# Minibinder mutations against a Pedobacter HTH cro/C1-type domain-containing protein

The target was an HTH cro/C1-type domain-containing protein from Pedobacter.

Target sequence: MSKNKILTELSPEEIANAYVLPTSLTNDEQKSANQELASARSKRRNEMSDGKRLYNSLMLLKARLEDYVNSSIYKADFTFGYFLQEYLQLQNKKQKEFAKEINVNASVLNQYIHEHRVPNENIFIRFEIHSGEHIKAVDLLRLVDKEKEYQISHDLDLRKREAQNVSKKLEFAF

Starting binder sequence: SIEQVAIVLLQEAVKLVITMAKLKESGTLSNEERMKIELAFQETEEEIDDLLAESPGNEIAQEIKRKLDELKVILERI

Predicted structure:
Amino acid sequence: MSKNKILTELSPEEIANAYVLPTSLTNDEQKSANQELASARSKRRNEMSDGKRLYNSLMLLKARLEDYVNSSIYKADFTFGYFLQEYLQLQNKKQKEFAKEINVNASVLNQYIHEHRVPNENIFIRFEIHSGEHIKAVDLLRLVDKEKEYQISHDLDLRKREAQNVSKKLEFAF
Amino acid sequence: SIEQVAIVLLQEAVKLVITMAKLKESGTLSNEERMKIELAFQETEEEIDDLLAESPGNEIAQEIKRKLDELKVILERI
Repeated sequence: MSKNKILTELSPEEIANAYVLPTSLTNDEQKSANQELASARSKRRNEMSDGKRLYNSLMLLKARLEDYVNSSIYKADFTFGYFLQEYLQLQNKKQKEFAKEINVNASVLNQYIHEHRVPNENIFIRFEIHSGEHIKAVDLLRLVDKEKEYQISHDLDLRKREAQNVSKKLEFAF
Repeated sequence: SIEQVAIVLLQEAVKLVITMAKLKESGTLSNEERMKIELAFQETEEEIDDLLAESPGNEIAQEIKRKLDELKVILERI
């Protein structure tokens, strides 16, 4: 059996394990090398441009939103306000500054963040434009709709209240 | 030493590939987690490139860089 055939049938994990070198470092050498690398990484991260940090953080937030809205899972903490606050935090931007930048009253923006008011397409589009078209308006819509779908399906108090407004239920004689 | 740090960088690259492969196999590899691993691998690549810039003739670092390039291809295919 050729070595090439065996290697092409291996999983990525099995192939990666073939790259593990026999340990040639003592424990002290391993510790010293790890400390040296940690120092070099701290220096590199401190020297990374603000633009690259912002881009990397924005792409991670974009991925988190997309993963969530494309999943069937509901997470109560993943509100519109959560993603907006994360978006502001990666920029060191305050809510009042963002409200001004997208031409929204600061008190109204606060109501969106705290779920006292549901944003609609104009706010989603302004958010997308502000993000440089990275955070998509349709994903923000899906985010808000995901919460609404959960409430319809699971809010028993709402269902009880609305049942009081239904005087007749369809009945079927089979 | 440069060689010792290069060896640690290879160890890290292997762990990153194994981590992504395990997450994919278990069905728990999100796009966010994939991106975190890819960024970590990119940082590893930048560190080996810095070592080679400091010591371009270092044969151990050159070999480890070649292994990282091969591991990058494997990572991209997961």

All structures and binding outcomes described here were computed predictions, not measurements.

## Trial 1: threonine in place of Ile7, isoleucine in place of Val14, arginine in place of Lys67

The modelled interaction stayed about as strong, so the starting design remained the incumbent. On binder helix 1, Thr7 still lay against target Leu25, while the larger Ile14 reached target Tyr19 as well as Ala16. On helix 3, Arg67 added a hydrogen bond to that tyrosine's backbone. Losing the salt bridge from binder Lys22 to target Glu13 may have offset these gains.

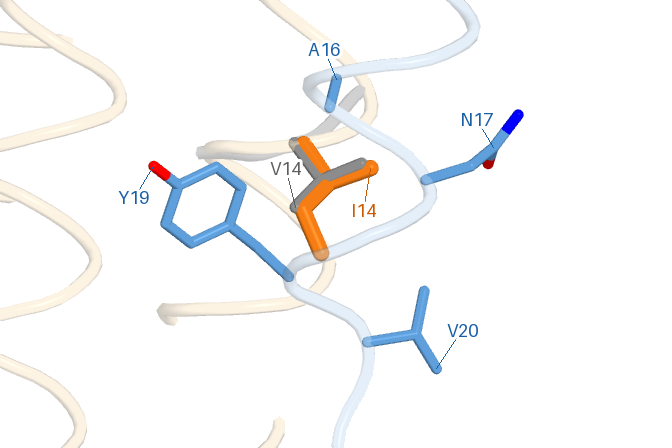
Isoleucine in place of Val14 near target Ala16 and Tyr19, with the old side chain gray, the new one orange and target residues blue. In every panel, a dashed line is a polar contact in that particular model; a bond that most other predictions lack is treated as absent in the text.

## Trial 2: threonine in place of Ser30, leucine in place of Glu32

The pair was computed to be favorable and became the incumbent. Glu32, on binder helix 2, had formed a salt bridge with target Arg64 but sat close to the like charge of Asp67. Leucine gave up both, kept the backbone hydrogen bond to Asp67 and extended its packing from target Ala63 and Arg64 to Leu60. Loop residue 30 only grazed the target either way, making position 32 the likelier contributor.

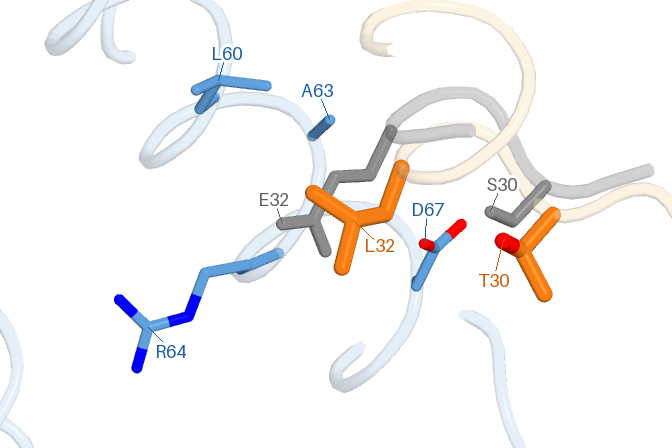
Leucine in place of Glu32 and threonine in place of Ser30, with target Leu60, Ala63, Arg64 and Asp67.

## Trial 3: valine in place of Ile18, arginine in place of Lys67

Predicted binding was essentially unchanged, and neither mutation was kept. On binder helix 1, Val18 exchanged contact with target Glu13 for Pro12, Ile15 and Ala16, plausible partners for a nonpolar side chain. Binder Arg67 moved from target Tyr19 to Leu21 and approached the positive Lys3, a possible counterweight.

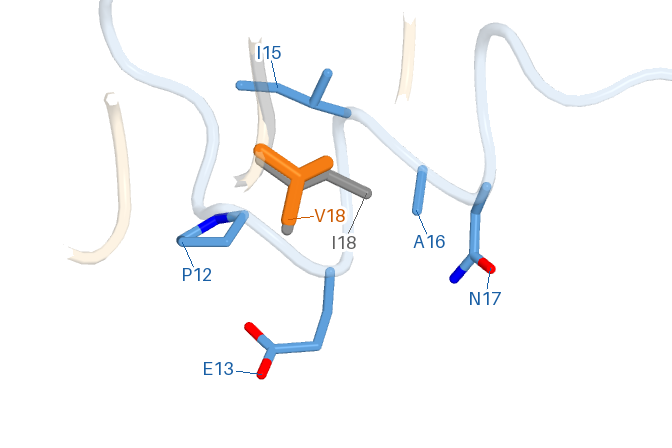
Valine in place of Ile18, with target Pro12, Glu13, Ile15 and Ala16.

## Trial 4: arginine in place of Leu32, lysine in place of Glu47, glutamine in place of Ile74

The modelled interaction got far weaker, and the incumbent stood. No reliable binding arrangement emerged, so explanations rested on the old contacts. Binder Glu47, on helix 2, had paired with target Arg44, which lysine would probably repel. Arginine at 32 would have faced target Arg64, and glutamine on helix 3 replaced a nonpolar contact with target Pro12 and Ile15. The three effects could not be separated.

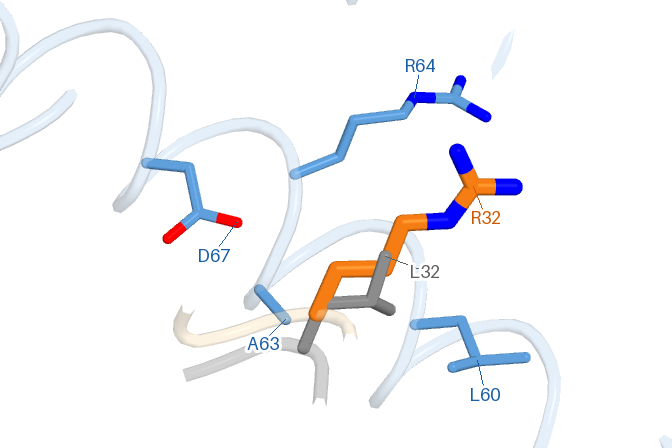
Arginine in place of Leu32, with target Leu60, Ala63, Arg64 and Asp67.

## Trial 5: valine in place of Glu12, leucine in place of Glu43, lysine in place of Glu47

This combination was computed to be strongly unfavorable and was discarded. Again the binder could not be placed with confidence. Its three glutamates, on helices 1 and 2, had formed salt bridges with target Arg41, Arg44 and Arg45. Removing them while adding a positive charge probably spoiled the match to this basic patch. Lys47 was shared with trial 4, though never tested alone.

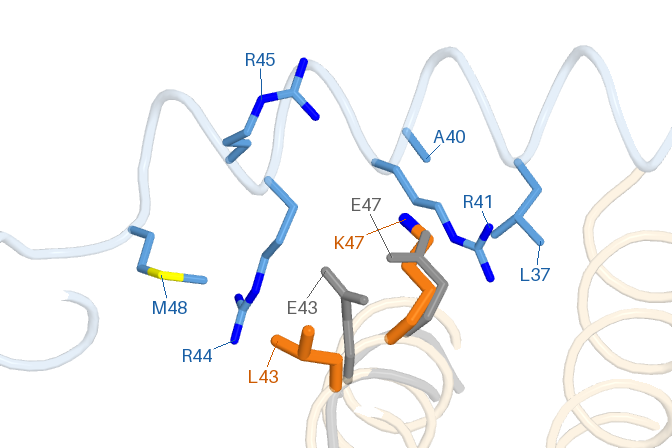
Lysine in place of Glu47 and leucine in place of Glu43, with target Leu37, Arg41, Arg44 and Arg45.

## Trial 6: valine in place of Leu32, valine in place of Met35, serine in place of Ile74

The modelled interaction got stronger, and all three mutations entered the incumbent. On binder helix 2, Val32 retained target Ala63, Arg64 and Asp67 but lost Leu60, while Val35 covered target Met59 and Leu60 as methionine had. Ser74 traded packing against target Pro12 and Ile15 for a hydrogen bond to the Leu7 backbone. Compact side chains evidently fitted, but the contacts did not clearly explain the gain.

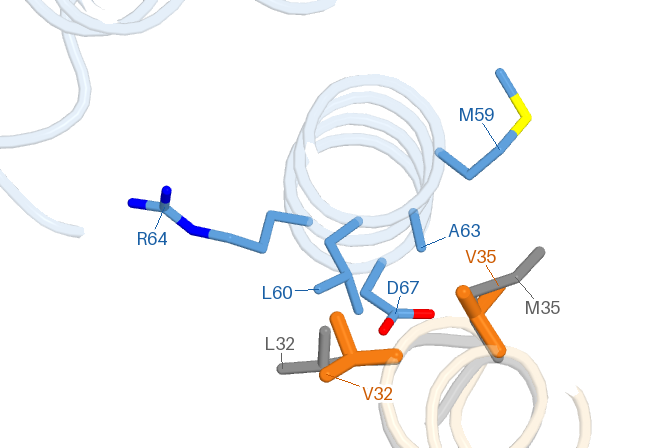
Valine in place of both Leu32 and Met35, with target Met59, Leu60, Ala63, Arg64 and Asp67.

## Trial 7: serine in place of Thr30, lysine in place of Glu70

The computed effect was neutral, leaving the incumbent in place. Binder Glu70, on helix 3, had touched target Leu7 and hydrogen-bonded to Tyr19, whereas lysine made no lasting contact. Binder Lys67 also left that tyrosine, so these contacts appeared dispensable. Restoring Ser30 without evident cost further pointed to position 32 as the source of the gain in trial 2.

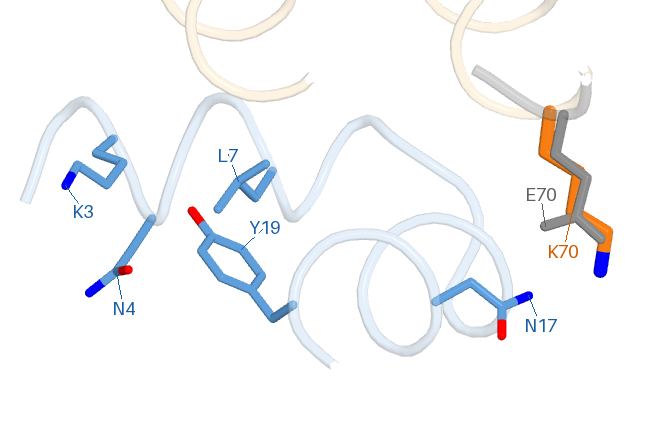
Lysine in place of Glu70, with target Lys3, Leu7 and Tyr19.

## Trial 8: glutamine in place of Leu39, aspartate in place of Glu47

Together these were computed to be favorable, and both were carried forward. On binder helix 2, Gln39 gave up leucine's contact with target Leu60 but stayed against Asn56 and hydrogen-bonded to its backbone. Asp47 remained beside target Leu37 and formed salt bridges with both Arg41 and Arg44, where glutamate had paired only with Arg44. The shorter acid may have sat better between the arginines, although either mutation could have supplied the gain.

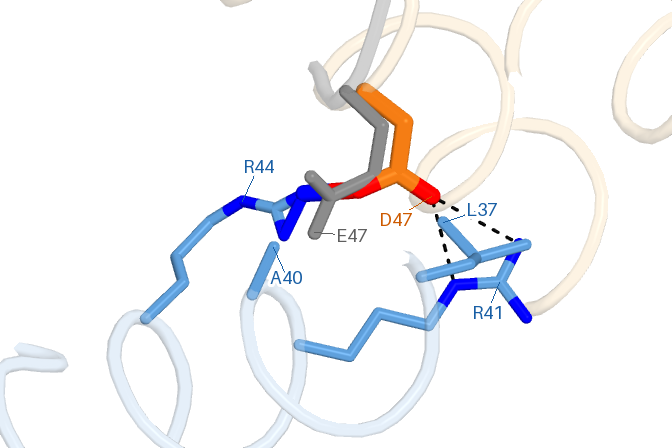
Aspartate in place of Glu47, with target Leu37, Arg41 and Arg44.

## Trial 9: serine in place of Asn31, arginine in place of Lys67

The modelled interaction held steady, and the incumbent was retained. At the start of binder helix 2, Ser31 preserved asparagine's contact with target Ala63 and hydrogen bonds to Asp67, adding one to Glu66. Binder Arg67 rested on target Tyr19 as lysine had. Both replacements apparently filled the existing roles.

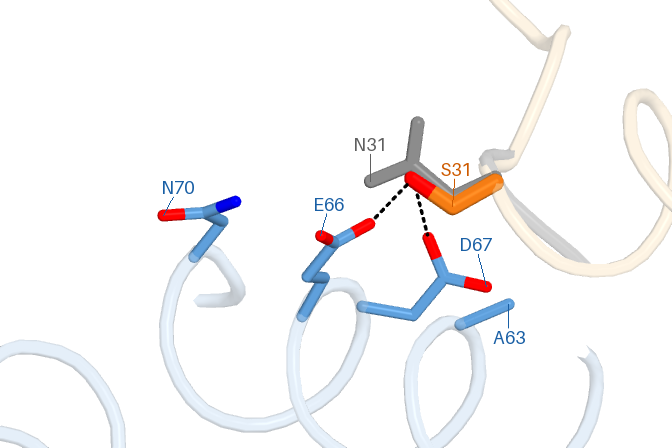
Serine in place of Asn31, with target Ala63, Glu66 and Asp67.

## Trial 10: glutamate in place of Val14, alanine in place of Glu25, leucine in place of Glu43

The modelled interaction got weaker, and the mutations were dropped. Binder Leu43 lost glutamate's salt bridge to target Arg45 and its packing against Arg41. On helix 1, Glu14 left target Ala16, as did neighboring binder Val17. Ala25 removed a like-charge approach to target Glu13, but any relief was apparently outweighed by the lost charge pairing or nonpolar contact.

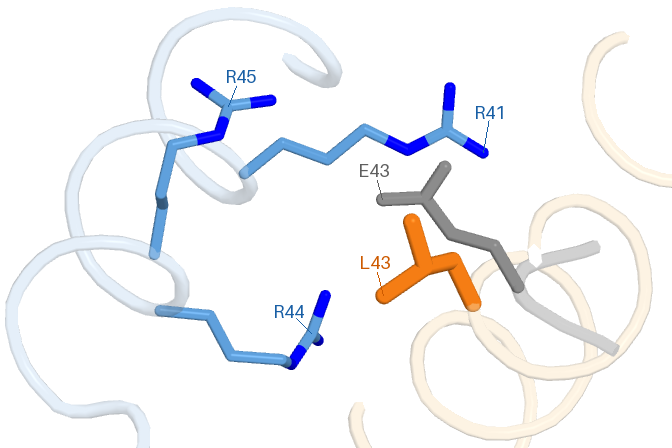
Leucine in place of Glu43, with target Arg41, Arg44 and Arg45.

## Trial 11: asparagine in place of Leu10, arginine in place of Lys67

Predicted binding barely moved, so the incumbent stayed. Binder Leu10, on helix 1, had rested against target Leu21. Asparagine instead hydrogen-bonded to the backbone of target Tyr19 and Leu21, and binder Arg67 to that of Tyr19 and Val20. This target loop seemed to accept polar partners without rewarding them, perhaps because such bonds merely replace bonds to water.

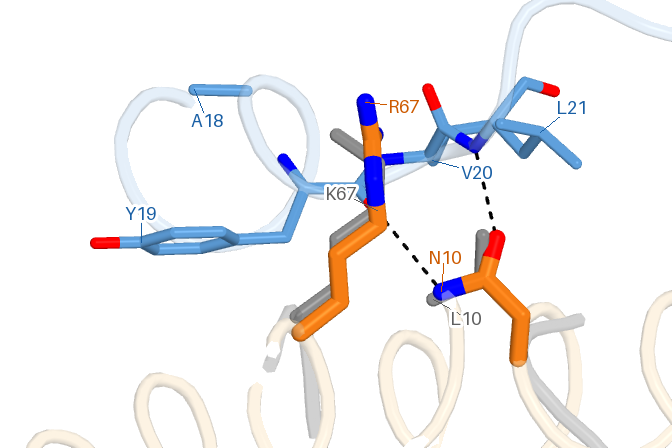
Arginine in place of Lys67 and asparagine in place of Leu10, with target Tyr19, Val20 and Leu21.

## Trial 12: arginine in place of Gln39, tyrosine in place of Asp47

The pair was computed to be unfavorable and was not adopted. Binder Tyr47 still touched target Leu37 but, being uncharged, forfeited the salt bridges to Arg41 and Arg44. Binder Arg39 stayed against target Asn56 without the backbone hydrogen bond. Both polar features gained in trial 8 thus disappeared, a likely cause of the decline.

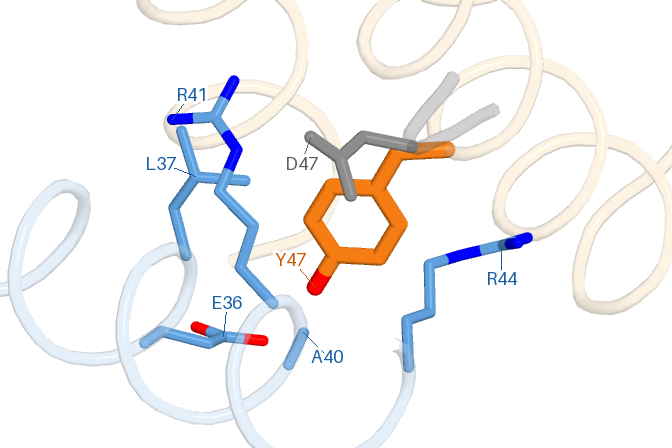
Tyrosine in place of Asp47, with target Leu37, Arg41 and Arg44.

## Trial 13: glutamate in place of Leu9, leucine in place of Gln39, valine in place of Leu71

These mutations weakened the modelled interaction, and the incumbent remained. On binder helix 1, Glu9 put a charge against nonpolar target Leu37. Leu39 regained target Leu60 but lost the hydrogen bond to Asn56. On helix 3, the shorter Val71 no longer held target Ala16 and Tyr19. Which change mattered most was unresolved.

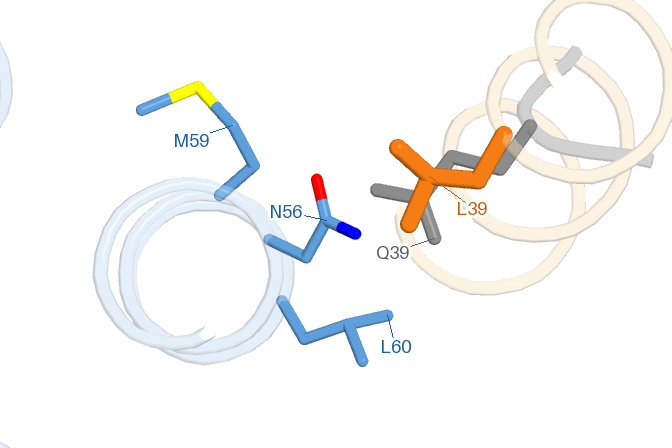
Leucine in place of Gln39, with target Asn56, Met59 and Leu60.

## Trial 14: glycine in place of Val8, arginine in place of Lys22, aspartate in place of Glu46

The computed effect was unfavorable, so none was kept. The binder shifted on the target, and Asp46, on helix 2, lacked glutamate's salt bridges to target Arg44 and Lys52, perhaps for want of reach. Gly8 removed light contacts around target Ala33 and Leu37 and may have loosened helix 1, as glycine often does. Binder residue 22 stayed peripheral.

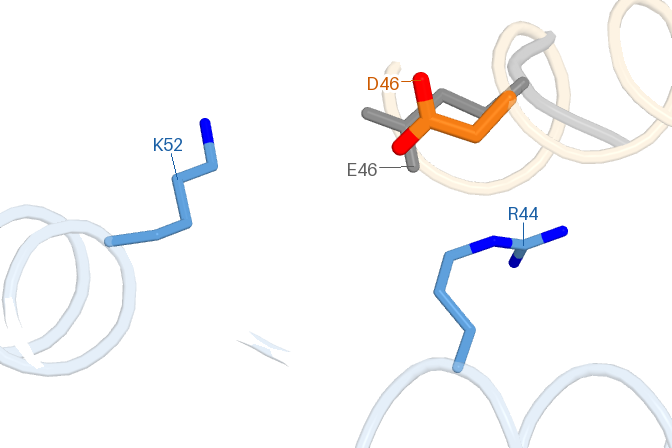
Aspartate in place of Glu46, with target Arg44 and Lys52.

## Trial 15: leucine in place of Val32, isoleucine in place of Ser74

The modelled interaction was about level with the incumbent's, which was retained. Binder Leu32 recovered target Leu60, and Ile74 added target Ile15 to the Pro12 contact serine had by then adopted. Reversing two mutations from trial 6 at no clear cost hinted that Val35 had mattered there, although the surrounding sequence had since changed.

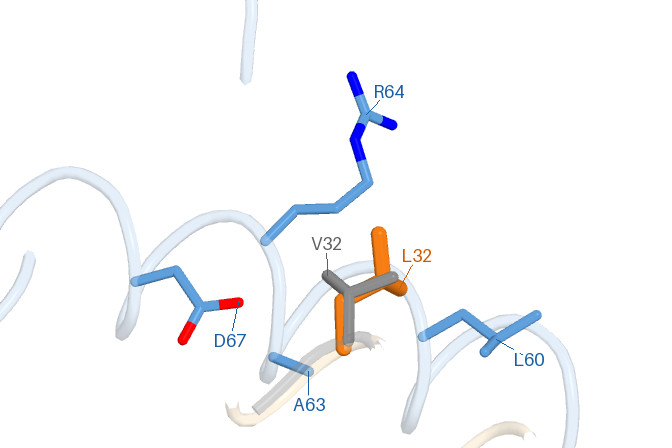
Leucine in place of Val32, with target Leu60, Ala63, Arg64 and Asp67.

## Trial 16: histidine in place of Leu10, aspartate in place of Leu71

This pair was computed to be neutral and was not carried forward. Binder His10 lost target Leu21, while Asp71 left target Ala16 and only brushed Tyr19. Neither leucine therefore appeared essential, which made positions 9 and 39 the likelier sources of the decline in trial 13.

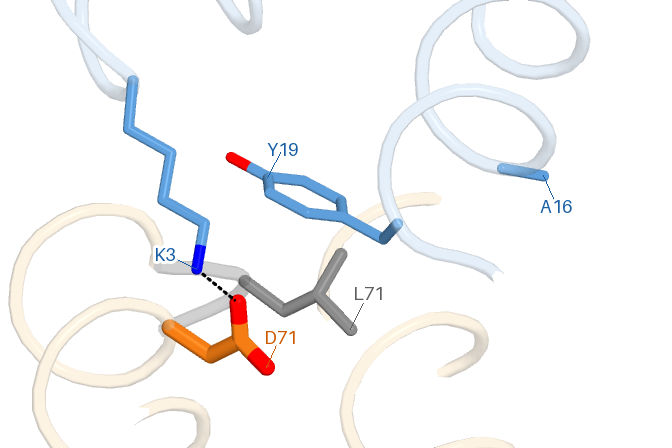
Aspartate in place of Leu71, with target Lys3, Ala16 and Tyr19.

## Trial 17: serine in place of Ala21, arginine in place of Lys22

No clear change in the modelled interaction followed, and the incumbent stood. On binder helix 1, Ser21 lay against target Glu13 as alanine had, and Arg22 turned a glancing contact with it into a salt bridge. A charge pair at this edge was apparently worth little.

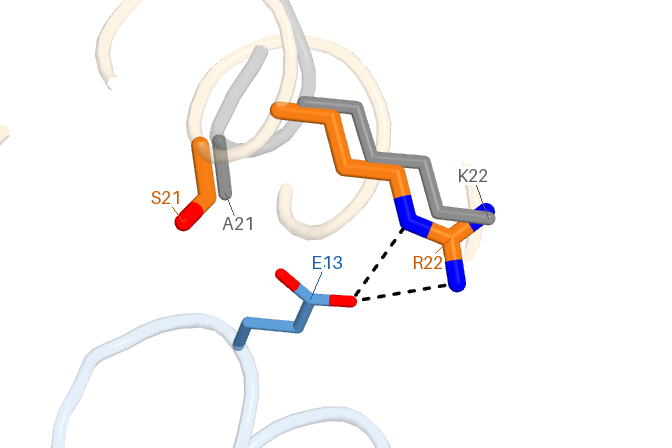
Arginine in place of Lys22 and serine in place of Ala21, with target Glu13.

## The final design

The best design came from trial 8 and carried Thr30, Val32, Val35, Gln39, Asp47 and Ser74. Its modelled interaction was far stronger than the starting design's, and its interface was predicted with confidence.

Final binder sequence: SIEQVAIVLLQEAVKLVITMAKLKESGTLTNVERVKIEQAFQETEEDIDDLLAESPGNEIAQEIKRKLDELKVSLERI

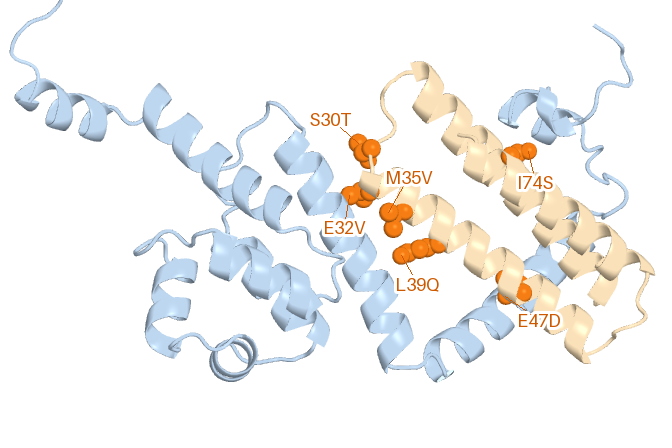
The final complex, with the target pale blue, the binder pale orange and side chains that differ from the start as orange spheres.

## What the predictions favored

The clearest preference was for acids facing target Arg41, Arg44, Arg45 and Lys52, supplied by binder Glu12, Glu43, Glu46, Asp47 and Asp50. Further along helix 2, the predictions favored glutamine at 39 against target Asn56, valine at 35 over Met59 and Leu60, and valine or leucine at 32 beside Ala63 and Arg64. Asparagine or serine at 31 served to hydrogen-bond with target Asp67.

On helix 1, binder Val5 and Leu9 covered target Leu37, and Val14, Val17 and Ile18 gathered around Ala16. Binder positions 10, 67, 70, 71 and 74 tolerated varied side chains, and extra hydrogen bonds to the target's Tyr19 loop brought no predicted gain.

The predictions argued most against removing acids from the basic patch, especially with lysine at 47. Arginine at 32 or 39, glutamate at 9 or 14, glycine at 8 and aspartate at 46 also appeared in designs computed to be weaker, although always alongside other mutations.